The target is the CBM20 domain of the 4-alpha-glucanotransferase DPE2 from Arabidopsis thaliana.

Target sequence: KSSKPMVSISFWIPYFTHWGESLLVCGSAPGLGSGNVKKGLLLKPSQQDDQLIWSGSVSVPPGFSSDYCYYVVDDSKSVLRSEFGMKRKLVVPETLTGGESVHLRDLWQS

Starting antibody Fv, with heavy (HC) and light (LC) chains each numbered sequentially: VH: QVQLVQSGAEVKKPGSSVKVSCKASGYTFKDYTYHWVRQAPGQGLEWMGIIALTLDFRYYNQRFKGRVTITADESTSTAYMELSSLRSEDTAVYYCARTEETDIYFDYWGQGTLVTVSS VL: DIVMTQTPLSLSVTPGQPASISCRSSQSLVNSKGINLLHWYLQKPGQSPQLLIYKASNRYSGVPDRFSGSGSGTDFTLKISRVEAEDVGVYYCMQMLQPQLTFGQGTKLEIK

The two are predicted to dock like this:
């Protein structure tokens, strides 16, 4: 039975913010904030060569499904700007047994 | 009173490394970010990098090509900058400076540390 | 990188006379909240830099009112209404909009 095993979803996106700005992932599923940006996943920045990379992860069960997109937020999680266009789709197969990692490689949609 | 006190002057050979310390007092260390800025003799200021403790974030000036490492020790309220693979061009006074997380300007600077790189 | 260009690089002023230093950035320094993230520092001889003006026009605590900053976007000016002997040193502008911080080349102020 796989009712308890979890899959790690790792978000990854290069984006140059201004000082005081952060990136956040919000999506329709509860694990991604239930559509409320204030409850979304706040990403952490790191430097890779000449890029600023925003990353973070959530643990979700097999069968997890959500749309999502990236937001630029201030220190109060107020939205300063958001991606243009259609939201992305994340689907985790029910056949996974847990312990797996899904590594996303996204680019900002402007 | 707010103070940033840096370690003493160092003389180094090319190819070695130097680690400069910056000890904070008079305030809550982890509430601020720490920057390192250097100044070669007779030259201007050059920003080297930042450590932001609450975000666990570091960002380095790419002109140093991975030679700079900035760390901090909260238990001693001390920030560190290590510059590796030293060259004669790295001879400079090295400063630490702080900024608040949300108000982004250097309000306090350390006294500076002279690092001399010579054969 | 945002390039910061200061003019002049050197300035000799008779005591009591005004001085003006320009700083131009290669791109706008206005953040998403309309604030100009441009700061001015003075490094007196033998000393560490000290903050004079933050966010383009705000005098830091303890800075005499003869210092003023103005400008927006890409063009900024530091003015000293009446230069005194203690104002000798090198003045730097600095942007703190992006993670890669940059300084201008510096303007050396001397007394004639």
């Amino acid at each position: 039975k796989s009712s308890k095993p979890m899959v790690s979803i790792s978000f990854w996106i290069p984006y140059f913010t201004h000082w005081g700005e952060s990136l956040l992932v919000c999506g329709s599923a509860p694990g991604l904030g239930s559509g409320n940006v204030k409850k979304g996943l706040l990403l952490k920045p790191s430097q890779q060569d000449d890029q600023l990379i925003w990353s973070g992860s959530v643990s979700v069960p097999p069968g997890f499904s959500s749309d999502y997109c990236y937001y630029v937020v201030d220190d109060s999680k107020s939205v300063l700007r958001s991606e243009f266009g259609m939201k992305r789709k994340l689907v985790v197969p029910e056949t996974l047994t847990g312990g797996e990692s899904v590594h996303l490689r996204d680019l900002w949609q402007s | 009173q707010v103070q940033l006190v840096q370690s003493g002057a160092e003389v180094k050979k090319p190819g070695s490394s130097v680690k400069v310390s910056c000890k904070a007092s008079g305030y809550t260390f982890k509430d601020y970010t720490y920057h390192w800025v250097r100044q070669a003799p007779g030259q201007g200021l050059e920003w080297m990098g930042i450590i932001a403790l609450t975000l666990d974030f570091r960002y380095y000036n790419q002109r140093f090509k991975g030679r700079v490492t900035i760390t901090a020790d909260e238990s001693t309220s001390t920030a560190y900058m290590e510059l590796s693979s030293l060259r004669s061009e790295d001879t400079a006074v090295y400063y630490c400076a702080r900024t608040e997380e949300t108000d982004i300007y250097f309000d306090y600077w350390g006294q500076g540390t002279l690092v001399t790189v010579s054969s | 990188d945002i390039v910061m260009t200061q003019t002049p690089l050197s300035l000799s002023v008779t005591p009591g006379q005004p001085a003006s230093i320009s700083c131009r950035s290669s791109q706008s320094l206005v953040n998403s909240k309309g604030i100009n993230l441009l700061h001015w520092y003075l490094q007196k001889p033998g000393q560490s830099p000290q903050l004079l003006i933050y966010k383009a026009s705000n005098r830091y605590s303890g800075v005499p009112d003869r210092f003023s900053g103005s400008g927006s976007g890409t063009d900024f000016t530091l003015k000293i209404s009446r230069v005194e002997a203690e104002d000798v040193g090198v003045y730097y502008c600095m942007q703190m909009l992006q993670p890669q911080l940059t300084f201008g080349q510096g303007t050396k102020l001397e007394i004639k």

Every variant's structure and change in binding is computed, not measured.

## Candidate 1

The model suggests that LC K33L leaves affinity about where it was. In CDR-L1, the lysine forms a salt bridge with target D74, whereas leucine finds no lasting partner. The bridge appears dispensable, though new packing by HC Y59 and LC P99 against target F16 may offset its loss. The starting design remains the parent, the best design so far and the one that receives the next mutations.

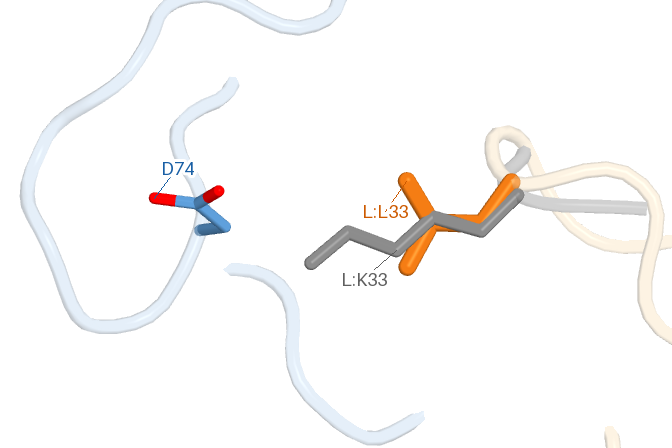
LC K33L beside target D74, with the old side chain gray, the new one orange and the target blue. Here and below, any dashes link polar atoms that lie close in one sampled model; the text counts only contacts that most of the models share.

## Candidate 2

HC A52N, E101L and T102S together seem to leave predicted affinity intact. Position 52, in CDR-H2, makes no consistent contact as either residue. In CDR-H3, the new leucine only grazes target W19, and serine brushes target D75 as threonine did. Such marginal contacts may explain the lack of effect. The parent stays.

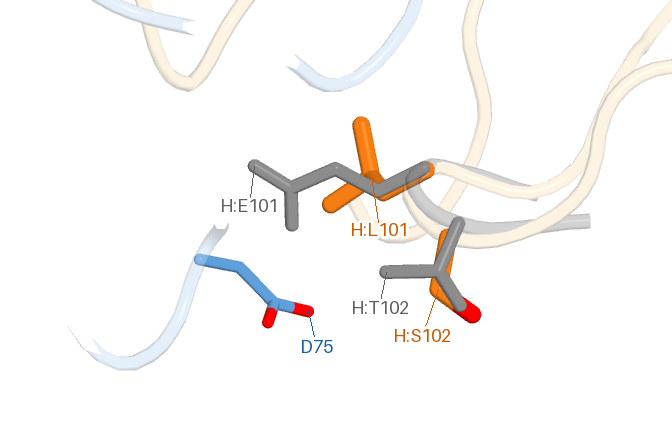
HC E101L and T102S with target D75.

## Candidate 3

HC F57L and Y59N with LC K33N: a large predicted regression from the parent. In the parent's CDR-H2, F57 lies against target P45, S46 and L52, and HC Y59 against target Q47 and L52. The model cannot place the mutant reliably, so its contacts are unreadable. Taking both rings off these target strands is a plausible cause, but no mutation is isolated. All are dropped.

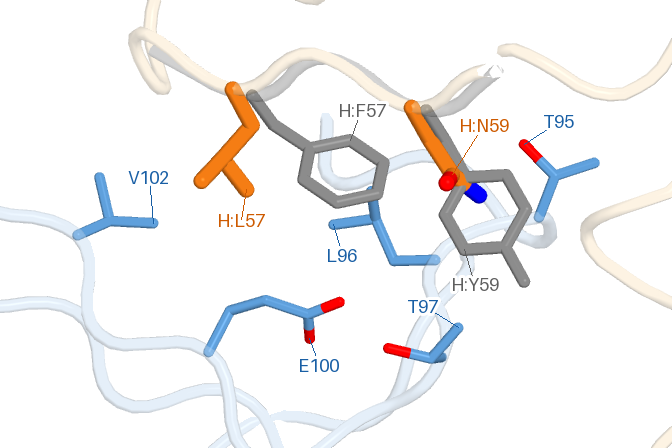
HC F57L and Y59N, with the parent overlaid on the new pose, near target T95, L96, T97, E100 and V102.

## Candidate 4

Carrying HC I104L and Y105D in CDR-H3, the binder is predicted to roughly match the parent. HC I104 rests on target W19, while neither new residue holds a contact. HC T102 picks up packing on that tryptophan and HC Q62 hydrogen bonds to target Q47, but the LC K33 salt bridge goes. Gains and losses may cancel, and the pair is not kept.

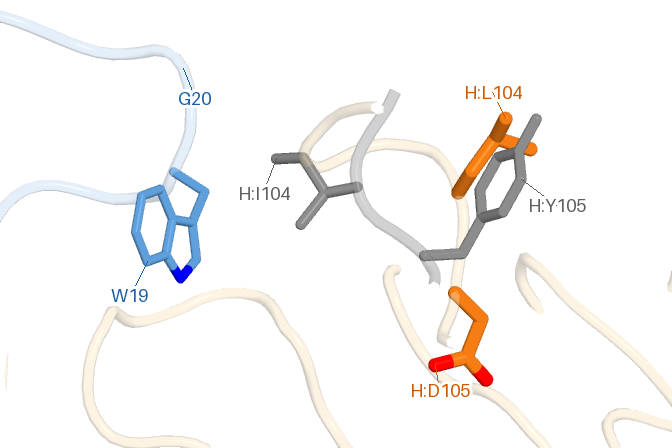
HC I104L and Y105D with target W19 and G20.

## Candidate 5

With HC I104L alone, predicted binding comes out stronger than for the parent. Leucine keeps the contact with target W19, LC P99 joins it there, and HC Y59 reaches target F16. Leucine branches farther from the backbone than isoleucine, which may fit the indole ring better. The comparison with candidate 4 implies that HC Y105D cancels this benefit despite making no steady contact itself. This candidate becomes the parent.

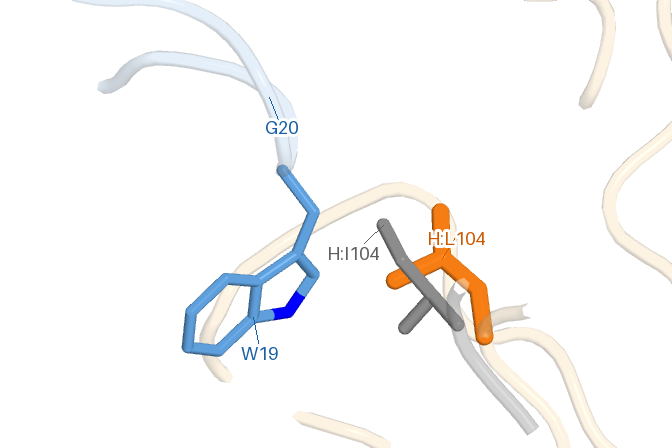
HC I104L with target W19 and G20.

## Candidate 6

The model suggests that HC F57V and Y59V with LC P99W leave affinity far lower than before. The parent's two CDR-H2 rings cover target F16, W19, P45, Q47 and L52, and the CDR-L3 proline meets target F16 and W19. No trustworthy binding arrangement emerges for the mutant. The valines may be too short to cover this surface, or the tryptophan too bulky to fit. The parent stays.

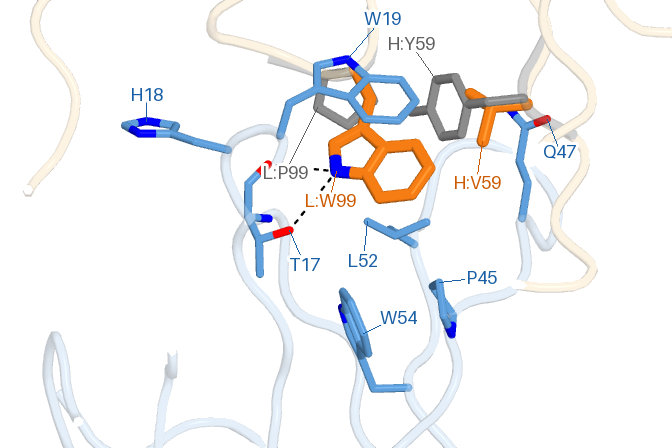
LC P99W and HC Y59V among target H18, W19, P45, Q47 and L52.

## Candidate 7

LC K33Y seems to diminish predicted affinity. The lysine has no persistent contact in this parent, and tyrosine adds a hydrogen bond to target D74. Elsewhere, HC Q62 engages target D49 while HC Y59 lets go of target F16. The added polar contacts may not repay the lost aromatic packing, though the contacts do not settle this. The mutation is dropped.

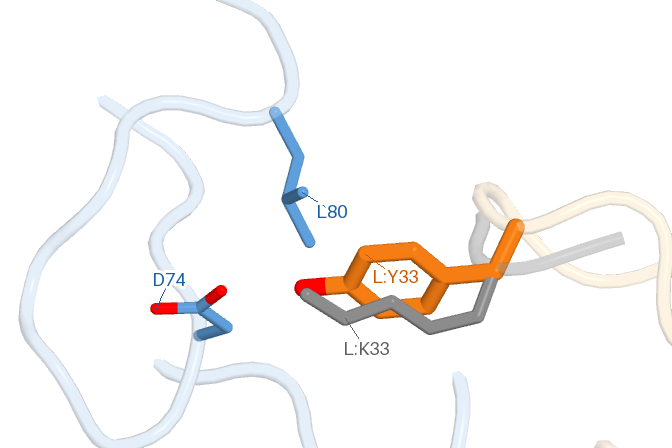
LC K33Y with target D74 and L80.

## Candidate 8

LC M96Y, P99I and L101M, all in CDR-L3: a predicted regression from the parent. Isoleucine keeps proline's contacts with target F16 and W19 and adds target L52, while LC positions 96 and 101 still only skim the tryptophan. However, HC F57 leaves target W19 and HC Y59 leaves target F16, so the bulkier loop may be displacing HC packing. None is kept.

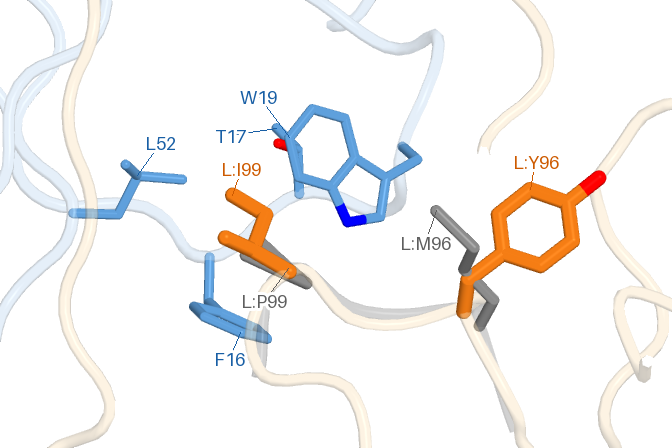
LC P99I and M96Y with target F16, T17, W19 and L52.

## Candidate 9

Carrying LC S32R, L97Y and Q98H, the binder is predicted to underperform the parent. In CDR-L1, serine touches target L80. Arginine adds a hydrogen bond to target Y15 and a salt bridge to target E21, but also brings its positive charge against target R81.

In CDR-L3, histidine preserves the glutamine's contacts. The tyrosine engages target F16 and H18 but lacks the backbone-to-backbone hydrogen bond that LC L97 makes with target W19. Either charge repulsion or that missing bond could be responsible. The parent stays.

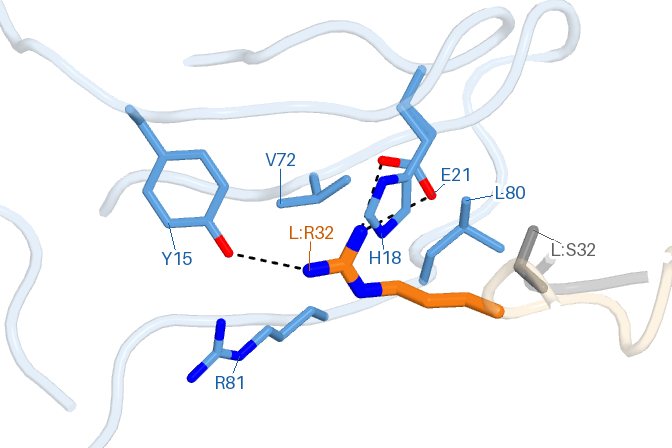
LC S32R among target Y15, E21, L80 and R81.

## Candidate 10

With LC S32M, computed binding comes out probably weaker than for the parent. Methionine retains the contact with target L80 and extends to target G20 and E21. A greasy side chain may be poorly suited to lying beside that glutamate, but the contacts offer no clear explanation. Serine is retained.

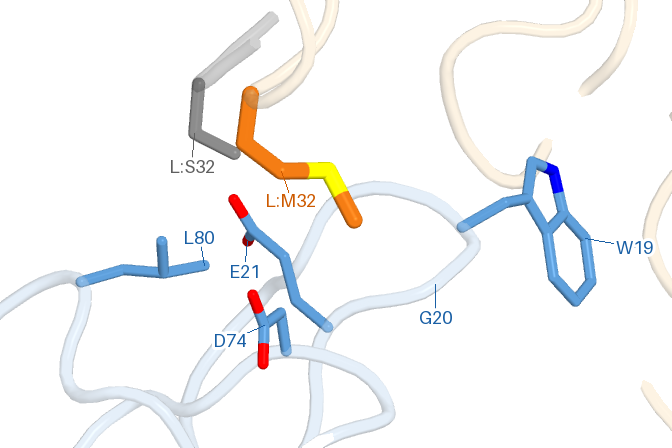
LC S32M with target G20, E21 and L80.

## Candidate 11

The model suggests that HC R58E and Y105N with LC Q100P leave affinity essentially unchanged. All are peripheral. HC position 58, in CDR-H2, brushes target Q47 with either charge, HC position 105 stays uninvolved, and LC position 100 gives up only a glancing touch on target F16. Around target W19, HC T33 gains contact as HC F57 and LC P99 lose it. The parent stays.

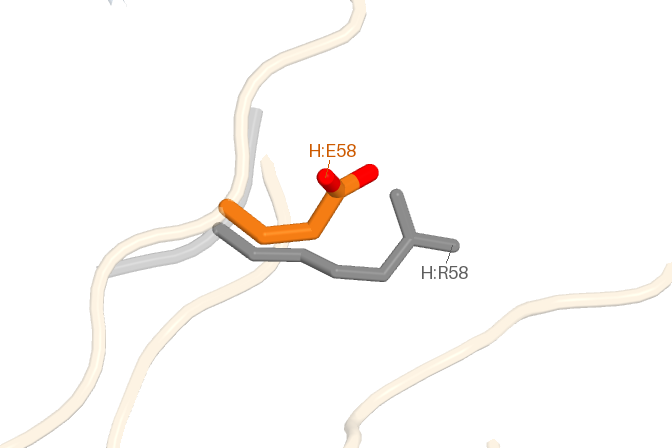
HC R58E, with no target residue near enough to draw.

## Candidate 12

HC A52N and F57L with LC P99L seem to enhance predicted affinity slightly. HC L57 sits on target P45 and S46, giving up the phenylalanine's contacts with target W19 and L52. LC L99 covers those two, where proline covered target F16 and W19. HC N52 has no stable partner, but HC T33 and H35 now meet target W19.

The leucines may share this hydrophobic surface a little better, although no single mutation can be credited. HC position 57 evidently does not need a ring in this setting. This candidate becomes the parent.

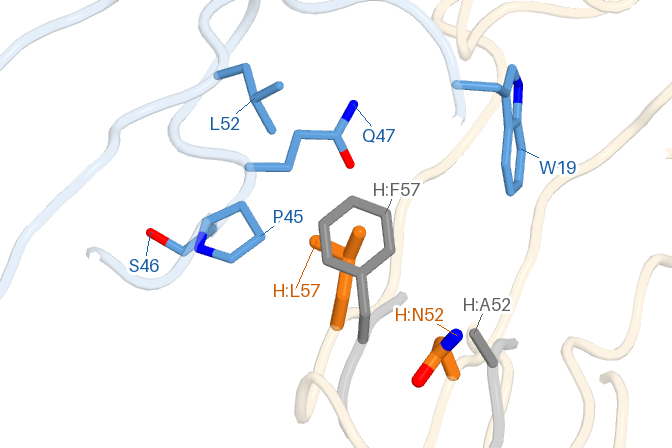
HC F57L and A52N with target W19, P45, S46, Q47 and L52.

## Candidate 13

HC T33N, E101L and T102S: a computed step down from the parent. In CDR-H1, threonine packs against target W19, which asparagine hardly reaches. The two CDR-H3 positions lack steady contacts before and after. HC H35 also leaves target W19, and LC K33 loses target D74. Looser enclosure of the tryptophan is a possible cause. All are dropped.

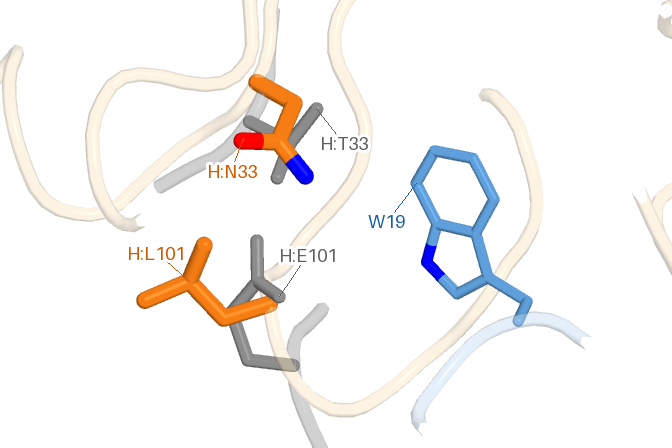
HC T33N and E101L with target W19.

## Candidate 14

Carrying HC T33N and E101L with LC Y60F, the binder is expected to underperform the parent. HC position 33 loses its hold on target W19, as do HC H35 and LC M96. Neither HC position 101 nor LC position 60, in CDR-L2, engages the target in either form. This again suggests weakened packing around the tryptophan, and the parent stays.

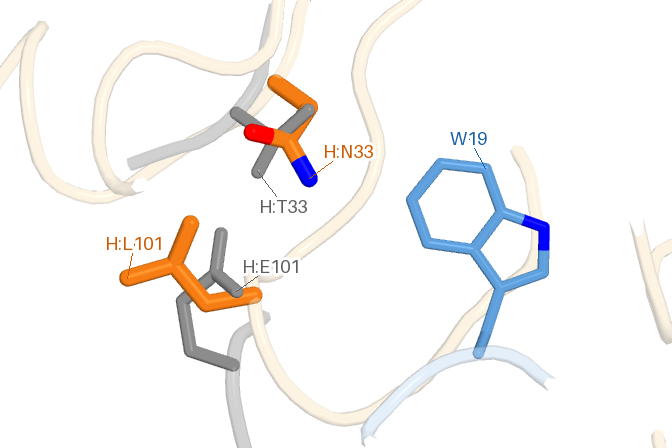
HC T33N and E101L beside target W19.

## Candidate 15

With HC T33W and Y59L, predicted binding comes out far weaker than for the parent. The threonine contacts target W19 and the tyrosine spans target Q47 and L52, but the mutant has no dependable placement to compare. Tryptophan may overcrowd the site. Candidates 3 and 6 also replace HC Y59 and fall just as sharply, which suggests that this ring matters, though it is not mutated alone in any of them. Neither mutation is kept.

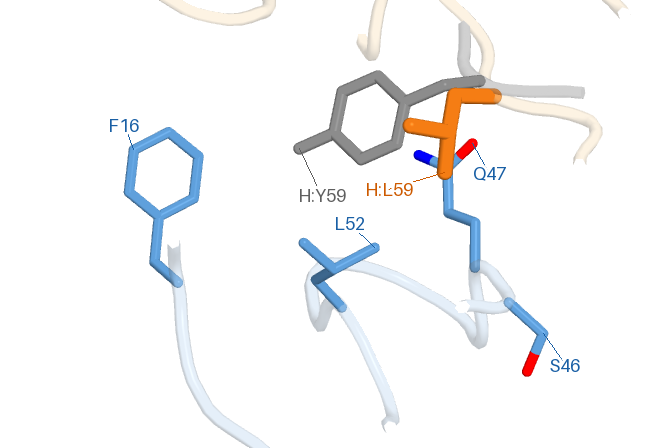
HC Y59L with target F16, S46, Q47 and L52.

## Candidate 16

The model suggests that HC T33N and T102S leave affinity lower than before. Asparagine only grazes target W19, HC position 102 remains without a partner, and LC M96 and K33 lose their contacts with target W19 and D74, respectively.

HC T33N is shared with candidates 13 and 14, whereas HC E101L and T102S are tolerated in candidate 2. That makes it the likeliest cause, perhaps because a polar amide packs against an indole less well than threonine's methyl group. The parent stays.

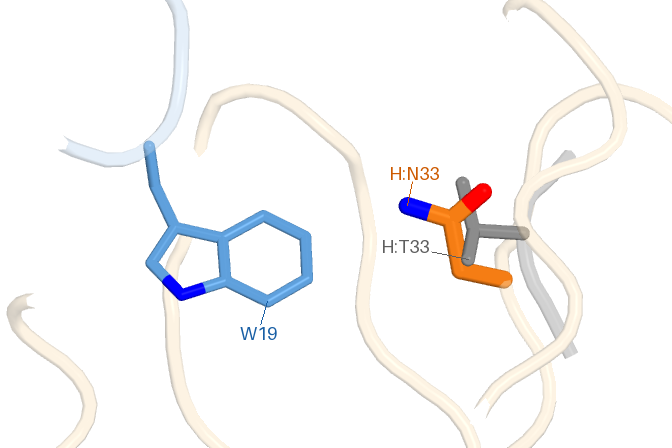
HC T33N with target W19.

## Candidate 17

LC K33R and L101F seem to enhance predicted affinity greatly. The parent's lysine touches target L80 and forms a salt bridge with target D74, while arginine merely brushes target D75. Phenylalanine, like the leucine before it, lies against target W19. HC N52, L55 and L57 now close on that tryptophan as HC T33, HC H35 and LC M96 withdraw.

A larger, aromatic side chain at LC position 101 may seat the indole better against CDR-H2, but the two mutations are not tested separately. Both are kept.

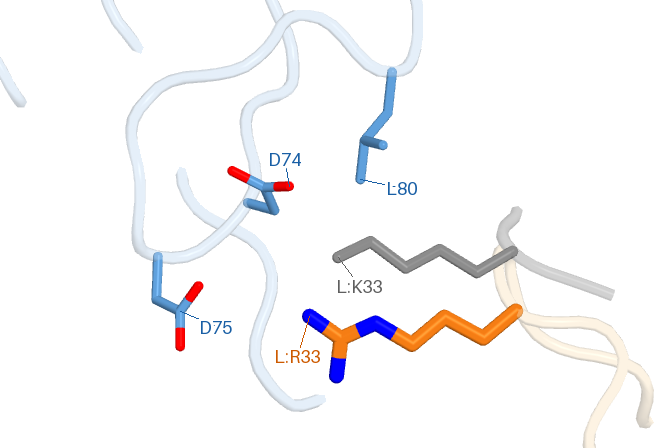
LC K33R with target D74, D75 and L80.

## Final design

Candidate 17 is the best overall and is predicted to bind far better than the start, with a confidently modelled interface. It carries HC A52N, F57L and I104L, and LC K33R, P99L and L101F.

Final sequence: VH: QVQLVQSGAEVKKPGSSVKVSCKASGYTFKDYTYHWVRQAPGQGLEWMGIINLTLDLRYYNQRFKGRVTITADESTSTAYMELSSLRSEDTAVYYCARTEETDLYFDYWGQGTLVTVSS VL: DIVMTQTPLSLSVTPGQPASISCRSSQSLVNSRGINLLHWYLQKPGQSPQLLIYKASNRYSGVPDRFSGSGSGTDFTLKISRVEAEDVGVYYCMQMLQLQFTFGQGTKLEIK

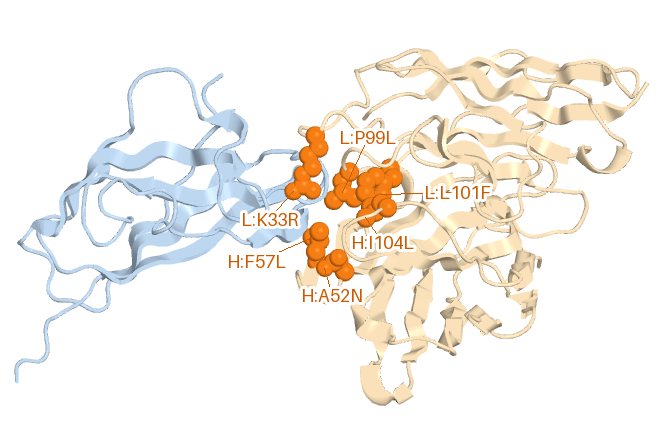
The whole final complex, with the target pale blue, the binder pale orange and the mutated side chains as orange spheres.

## What the target wants

The predictions favor a snug, mostly hydrophobic pocket around target W19. In the final design it is lined by HC I50, N52, L55, L57 and L104 and by LC L99 and F101, and the backbones of LC L97 and HC E101 hydrogen bond to the tryptophan. Leucine at HC position 104 is the only gain isolated on its own. Leucine at LC position 99 and phenylalanine at LC position 101 are favored within combinations.

Beside that pocket, the predictions favor keeping the aromatic HC Y59 across target F16, Q47 and L52, with leucine or phenylalanine at HC position 57 over target P45 and S46. At the edge, a small serine appears to suit LC position 32 beside target L80, and a salt bridge from LC position 33 to target D74 seems unnecessary.

The predictions argue against shrinking HC Y59, against asparagine at HC position 33 or aspartate at HC position 105, and against tyrosine at LC position 33. Long side chains at LC position 32 are probably also best avoided. Extra contacts at the edge do not by themselves improve predicted binding, whereas every gain comes with repacking around target W19.